The target is a YbaY family lipoprotein from an unclassified Caulobacter.

Target sequence: MRRSALSALCALGLLAACASPEKAEPAAASAVTGTVTYRERILLPPTSTLTVRLEDVSRADAPATTLAEQTRVIGPNAPPYPFRLKYEPGWIEPNHTYAVRAEIHEPDGTLRFTTTTRHAVLTQGAPSEVEIVMEAAH

Starting nanobody, numbered sequentially along the chain: QVQLVESGGGLVQAEGSLRLSCLVSGDISSSYILGWYRQAPGKQREFVARIRDSGSTKYADSVRGRFTISKDNSKKTLYLQMGSLQPEDTAVYYCRLASGGLYWGQGTQVTVSS

The two are predicted to dock like this:
Amino acid sequence: MRRSALSALCALGLLAACASPEKAEPAAASAVTGTVTYRERILLPPTSTLTVRLEDVSRADAPATTLAEQTRVIGPNAPPYPFRLKYEPGWIEPNHTYAVRAEIHEPDGTLRFTTTTRHAVLTQGAPSEVEIVMEAAH
Amino acid sequence: QVQLVESGGGLVQAEGSLRLSCLVSGDISSSYILGWYRQAPGKQREFVARIRDSGSTKYADSVRGRFTISKDNSKKTLYLQMGSLQPEDTAVYYCRLASGGLYWGQGTQVTVSS
């Protein structure tokens, strides 16, 4: 008299549980994220732009290949500046070296800050989230 | 300046074939990726295939075995040979280049009738 009721309750419970947890796959699985900062205690014009690029830098004797790019106006806030670079997963090769490059230009086009070291991401043990410190360009 | 111009789109019956071309003009790095993307009505743009400067290729699962990506370096032209076309392949097809920068073509319409 009790066998069918137990099976039905388990099935209903499983269906309800399956409906809740499986939908949470974030788009961030194909993104490089992080922050960009500089150490100088200065405020830039708020209409300055931050450009962040995901580059393939595997070939030292060739220009980098840009796989993703974000440009935004920095606004009135001091660093750090968050970024999120969406990229095409099929363009990533496991044996290639990828890096994030960043630049800040003032409104008149003057380069003020740039990355000067390699910020490796994605492959060969490198992370998908990085904190980047830029150097003054002059 | 780099420009990408697609051609070869049109109307074709199901199970038919079509070849798309993308002419690359301007100066590009010797290190690059060329690819095809497509956008069907009401859908997001999706990856179809890409070829590296080395000749290495990758395909979306939905087109593997039916489509062939290739390039002619002397003509600076990227190709997509599309075979066994189905109505689901109907889309605007875009050429893309990753080099020192990222570039898109304006697209060419492919329509597959049932």

All structures and effects described here are computational predictions, judged at the binding interface, and none has been measured.

## Design 1: S31L/I33L

The mutations S31L/I33L both fall in the binder's CDR1, where S31 grazes target R59 and T65, and I33 rests against target W91. The predicted effect is strongly negative, and the starting sequence remains the working design. No reliable complex emerges. Leucine removes the hydroxyl at position 31 and moves the branch point at position 33, and either change could spoil the fit.

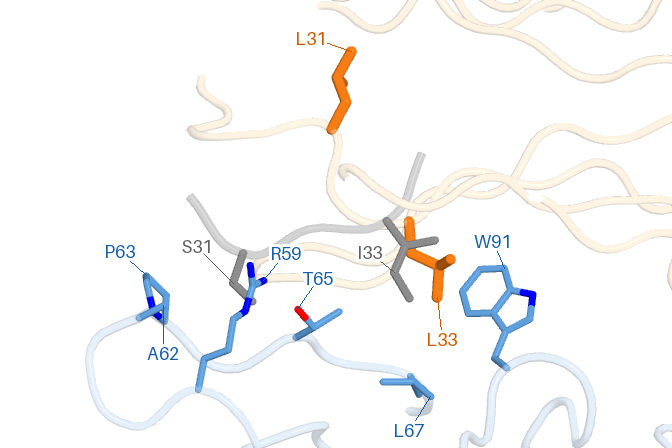
S31L/I33L near target R59, T65 and W91, with old side chains in gray, new ones in orange and target residues in blue. The close-ups each come from a single predicted structure, whose polar contacts are dashed; the text goes by what most predictions agree on, which may be fewer bonds.

## Design 2: G101F

G101F places an aromatic ring in the binder's CDR3, at a glycine that only brushes target T66. Predicted binding is much weaker, and the mutation is dropped. The model cannot place the nanobody with confidence. A rigid ring may be hard to accommodate here, or the loop may benefit from the backbone freedom of glycine.

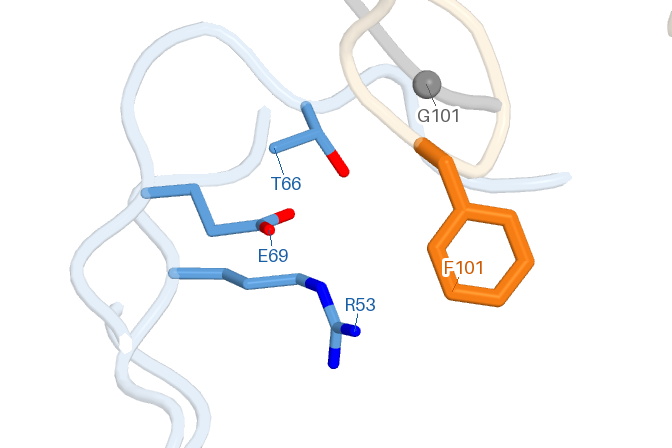
G101F with target R53, T66 and E69.

## Design 3: L102G

The binder's CDR3 residue L102 lies against target T66, L67, A68 and W91, and L102G removes its side chain. This is predicted to diminish binding sharply, so leucine stays. No dependable binding mode is found. The leucine probably provides a hydrophobic link between the target's strand and the helix bearing W91, which glycine cannot supply.

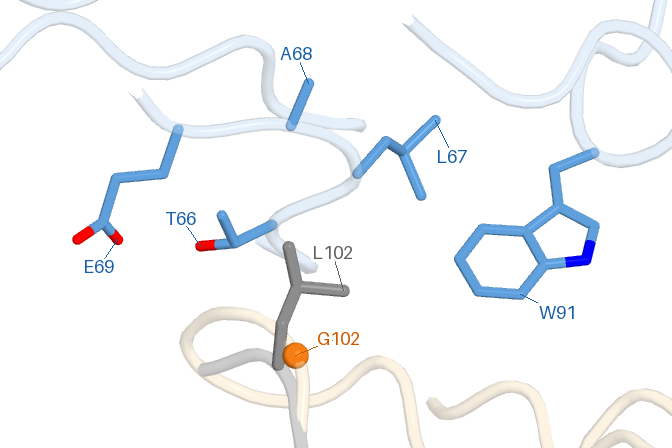
L102G, overlaid on the earlier design's pose, with target T66, L67, A68 and W91.

## Design 4: R96M

R96M replaces a CDR3 arginine of the binder that packs against target W91. The predicted effect is large and negative, and the working design is unchanged. The variant has no well-defined position on the target. Methionine keeps a long, flexible chain but lacks the guanidinium group, which suggests that positive charge matters beside the tryptophan ring and the target's acidic E88.

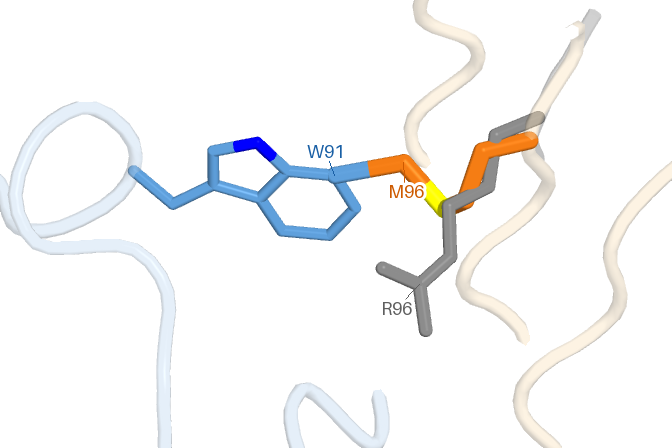
R96M beside target W91.

## Design 5: S31N/S99G

S31N/S99G alters the binder's S31, in light contact with target R59 and T65, and its S99, which shares a backbone hydrogen bond with target T66. Predicted binding is essentially unchanged, and neither mutation is kept.

N31 hydrogen-bonds to target R59, T65 and the P63 backbone and packs against A62, while G99 preserves the backbone bond. Binder K58 gains a hydrogen bond to the target's G90 backbone and binder R96 a salt bridge to E88, but binder L102 loses contact with W91. The new polar bonds may do little more than repay the cost of displacing water.

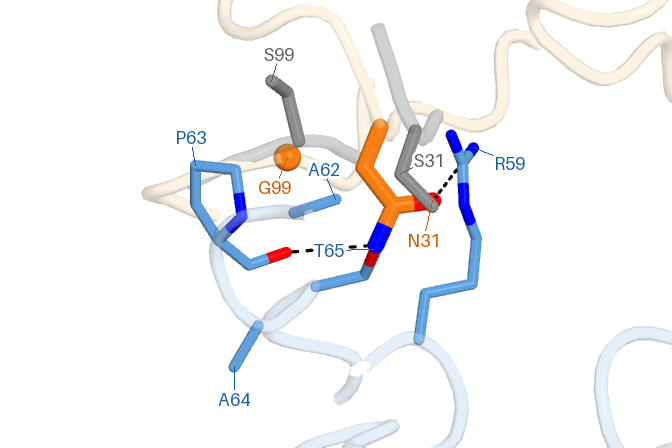
S31N/S99G with target R59, A62, P63 and T65.

## Design 6: S31N/G101K

S31N/G101K pairs the same asparagine, replacing the binder serine near target R59 and T65, with a lysine at the glycine that skims target T66. The predicted effect is neutral, so the starting sequence is retained.

N31 again bonds to target T65 and the P63 backbone, and K101 makes only marginal contact with T66. Binder I33 and F47 pick up packing against target T65 and W91 respectively, while L102 loses W91. Position 101 can evidently hold a large side chain in this context, perhaps because flexible lysine can turn toward solvent.

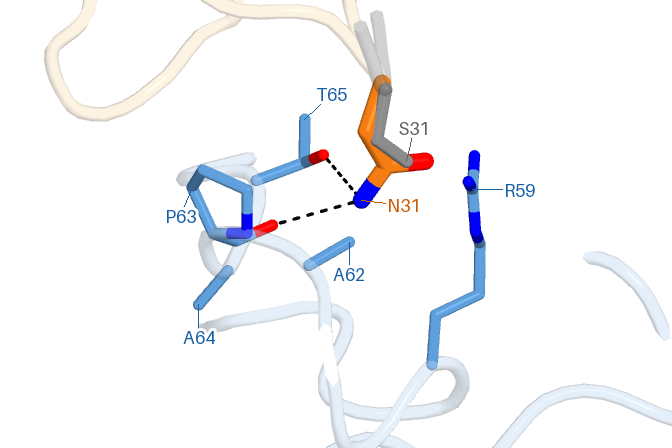
S31N with target R59, A62, P63 and T65.

## Design 7: R52L/L102S

In the binder's CDR2, R52 hydrogen-bonds to the backbone of target W91 and meets E93 through both packing and a salt bridge. R52L/L102S replaces it along with the leucine that covers target T66 to A68 and W91. Predicted binding is far weaker, and both mutations are discarded. No credible pose results. Given design 3, losing L102 could be enough, so the cost of removing R52 remains unknown.

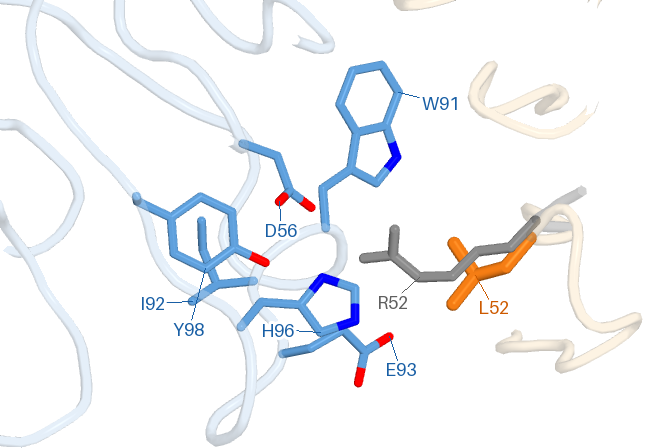
R52L, overlaid on the earlier design's pose, with target W91, I92 and E93.

## Design 8: A98W

A98W enlarges a CDR3 alanine of the binder whose methyl group touches target W91. The mutation is predicted to diminish binding greatly and is not adopted. The model finds no convincing arrangement of the two proteins. Since alanine already reaches the target, there is probably too little room for an indole ring.

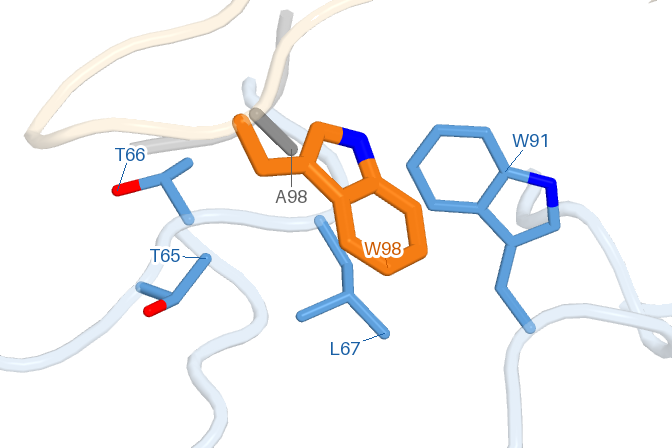
A98W with target T65, T66, L67 and W91.

## Design 9: S30K

S30K lengthens a CDR1 residue of the binder that has only glancing contact with target R59. The predicted effect is positive, and this variant becomes the working design. K30 forms a salt bridge with target D61 and lies along R59, D61 and A62. Its charge comes close to that of R59, but the pairing with D61 and the added packing apparently outweigh the repulsion.

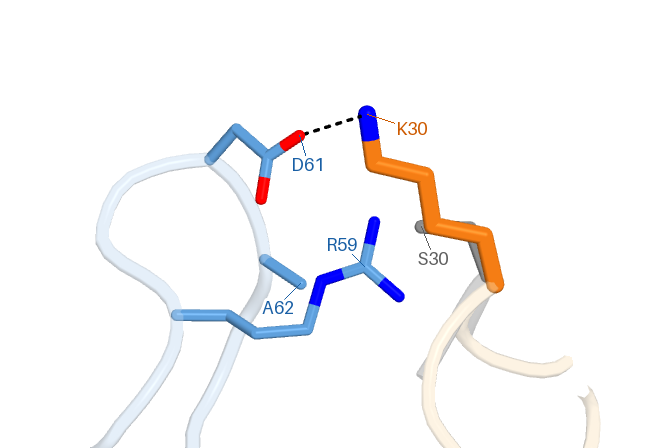
S30K with target R59, D61 and A62.

## Design 10: D53S/S99Q

D53S/S99Q changes the binder's CDR2 aspartate, which forms a salt bridge with target R59, and the serine whose backbone pairs with target T66. Predicted binding is much weaker than for the working design, which keeps S30K alone. The complex is too uncertain to interpret. Serine cannot balance the charge of R59, which may matter with binder K30 nearby, but the glutamine could also be responsible.

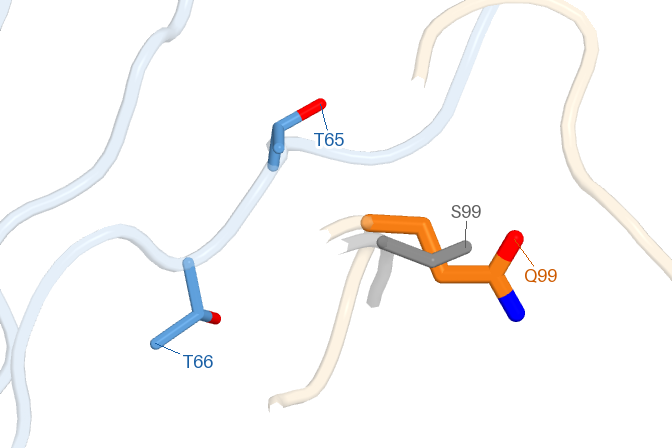
S99Q, overlaid on the earlier design's pose, with target T65 and T66.

## Design 11: K30S/G100T

K30S/G100T reverts the binder lysine that engages target R59, D61 and A62, and replaces a CDR3 glycine whose backbone hydrogen-bonds to target T66. The pair is predicted to boost binding and is carried forward.

S30 only grazes R59 and A62, whereas T100 keeps the bond to T66 and adds packing against target P63. The new working design differs from the start only by G100T, so the gain over the start belongs to threonine. It probably covers the proline's nonpolar surface and may also steady the loop.

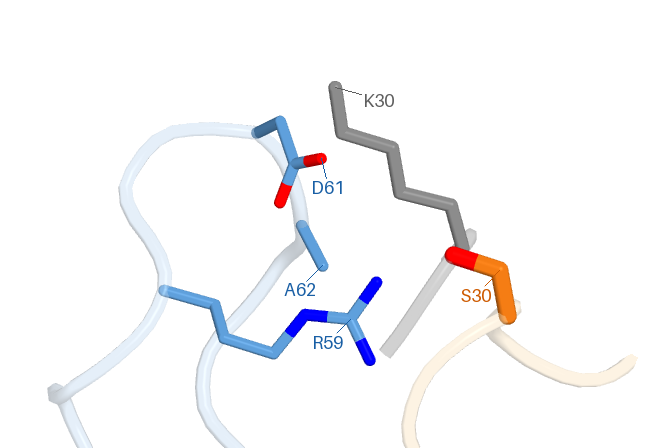
K30S with target R59, D61 and A62.

## Design 12: Y32F/S99Q

Y32F/S99Q removes the hydroxyl from a CDR1 tyrosine of the binder that brushes target T65, and lengthens the serine paired with the T66 backbone. The predicted effect is strongly negative, and neither mutation is retained. F32 and Q99 keep the contacts of their predecessors. Elsewhere, the binder's framework Y37 loses a hydrogen bond to target E88 and L102 loses W91, hinting at a subtle change in how the nanobody sits.

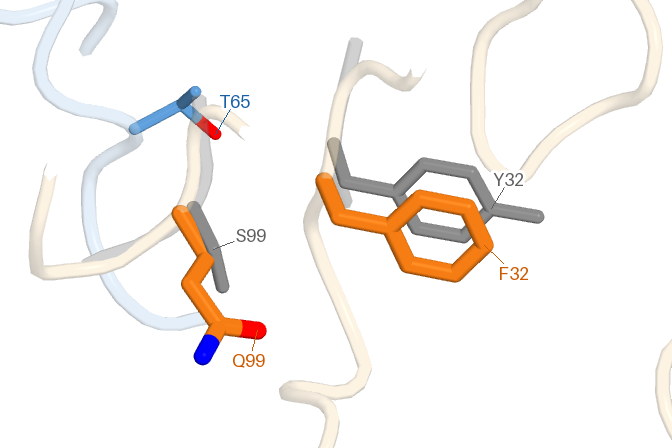
Y32F/S99Q near target T65.

## Design 13: S99Q

Here S99Q is made alone, at the binder serine whose main chain bonds to target T66. Predicted binding is weaker, so serine remains.

The backbone bond survives and binder K58 gains one to target G90, but the Y37 bond to E88 and the L102 contact with W91 disappear again. Since glycine was tolerated in design 5, position 99 seems to suit a small residue. The decline is milder than in design 12, implying that Y32F adds a cost there that its contacts do not explain.

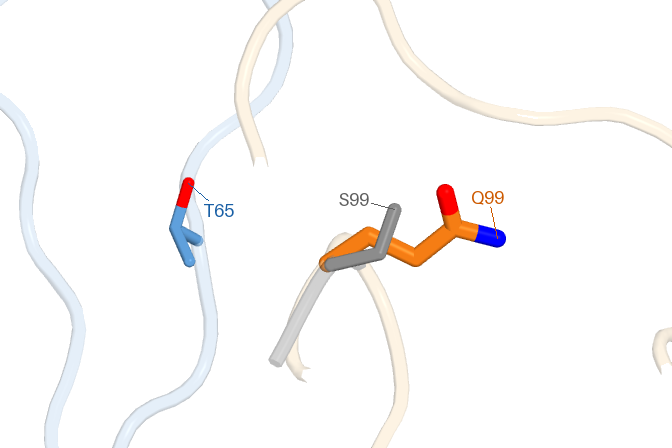
S99Q near target T65.

## Design 14: G101T

G101T puts a β-branched residue at the binder glycine that lightly touches target T66. It is predicted to diminish binding and is set aside. T101 gains a hydrogen bond to target E69, while binder L102 loses W91. That loss also occurs in the neutral designs 5 and 6, so it is an incomplete explanation. Threonine and phenylalanine may both be harder for this loop to accommodate than glycine or flexible lysine.

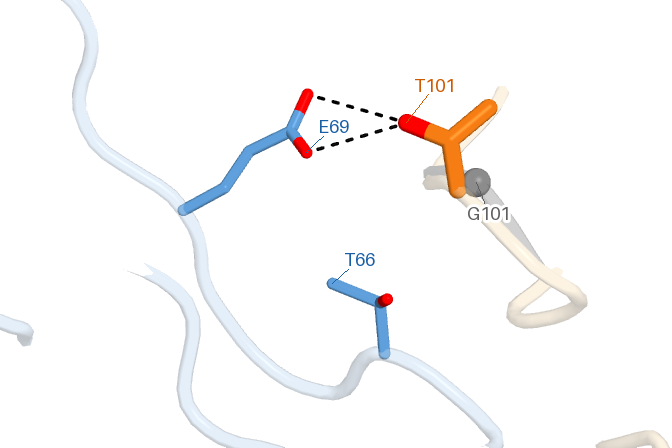
G101T with target T66 and E69.

## Design 15: S30K/K58T

S30K/K58T restores lysine at the binder serine that skims target R59 and A62, and shortens a CDR2 lysine that rests on target G90. Predicted binding is stronger, and both mutations join G100T in the working design.

K30 regains its salt bridge with D61, packs against A62 and bonds through its backbone to R59, while T58 has no persistent target contact. The pose shifts: binder R50 reaches G90 but gives up its salt bridge with E93, and the framework residues Y37 and F47 lose packing against W91 and E88 respectively. Design 9 makes K30 a plausible contributor, although the two mutations are not separated here.

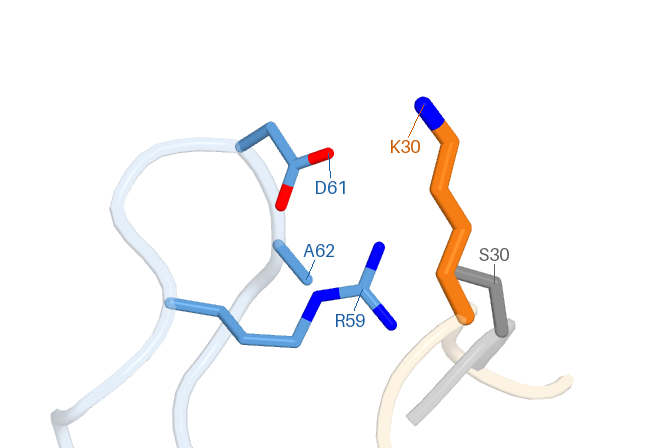
S30K with target R59, D61 and A62.

## Design 16: S31H/I33E

In the working design, binder S31 hydrogen-bonds to target T65 through both side chain and backbone, and I33 packs against W91. S31H/I33E replaces both. The predicted effect is severely negative, and the pair is rejected. No trustworthy complex is obtained. A glutamate is likely a poor substitute for a hydrophobic contact with tryptophan, and histidine may crowd T65, but their separate effects are unknown.

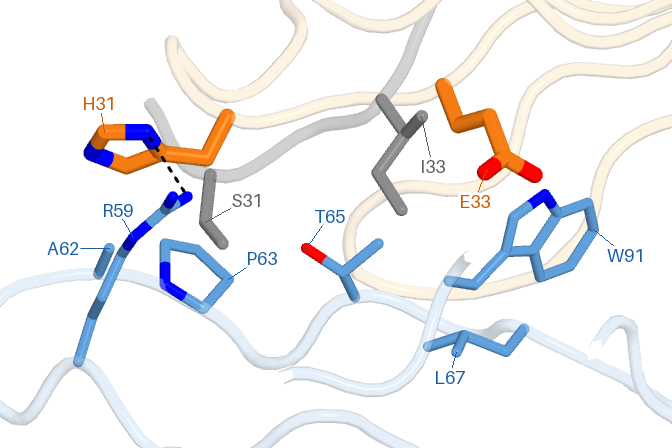
S31H/I33E with target R59, T65, L67 and W91.

## Design 17: K30P/I33H

K30P/I33H replaces the binder lysine that engages target R59, D61 and A62, together with the isoleucine against W91. Predicted binding is far weaker, and the working design stands.

P30 makes no lasting contact. H33 still touches W91, but the pose shifts, binder R96 and A98 both lose that tryptophan, and S31 loses a hydrogen bond to T65. Proline may distort CDR1, or histidine may displace its neighbors around W91.

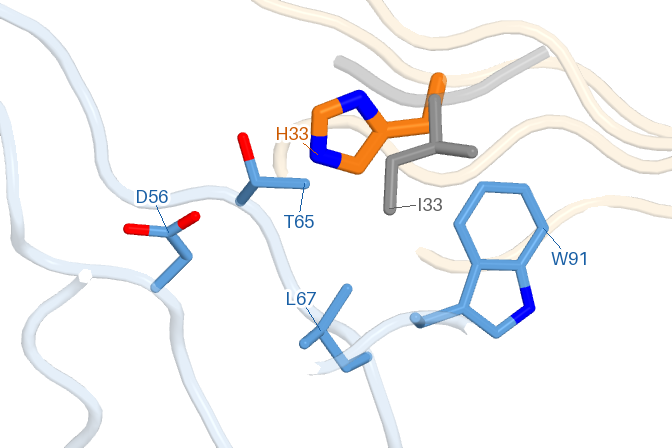
I33H with target T65, L67 and W91.

## The final design and the target's preferences

The best design overall carries S30K/K58T/G100T. Its predicted binding is much stronger than that of the start, and its interface is modelled with confidence.

Final sequence: QVQLVESGGGLVQAEGSLRLSCLVSGDISKSYILGWYRQAPGKQREFVARIRDSGSTTYADSVRGRFTISKDNSKKTLYLQMGSLQPEDTAVYYCRLASTGLYWGQGTQVTVSS

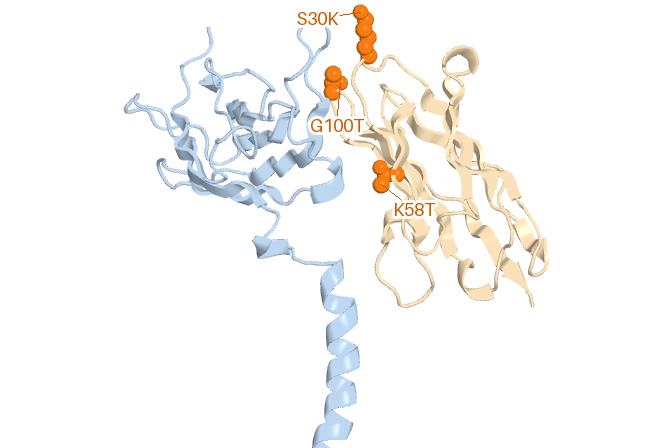
The final complex, with the target in pale blue, the binder in pale orange and the side chains that differ from the start as orange spheres.

The predictions favor a binder that surrounds target W91 with closely fitting side chains: hydrophobic I33 and L102, small A98, and the arginines R50 and R96. They also favor complementary charges around this center, with binder R96 meeting target E88, R52 meeting E93, D53 meeting R59 and K30 meeting D61, although R52 and D53 are never mutated alone. Binder Y37 adds a hydrogen bond to E88.

Along the target's strand, the favored arrangement has a small polar residue at binder position 31 to bond with T65, and the backbones of positions 99 and 100 paired with T66. Position 99 does best when small, and threonine at position 100 adds contact with target P63. Position 58 needs no direct contact in the final pose.

The predictions disfavor removing the L102 side chain or the R96 charge, and placing tryptophan at position 98, glutamine at 99, or phenylalanine or threonine at 101. Every design that replaces I33 also fares poorly, though always with a second mutation. Extra hydrogen bonds alone do not reliably improve predicted binding, and the designs that gain reach the target's R59 to P63 loop while keeping the binder's side chains around W91.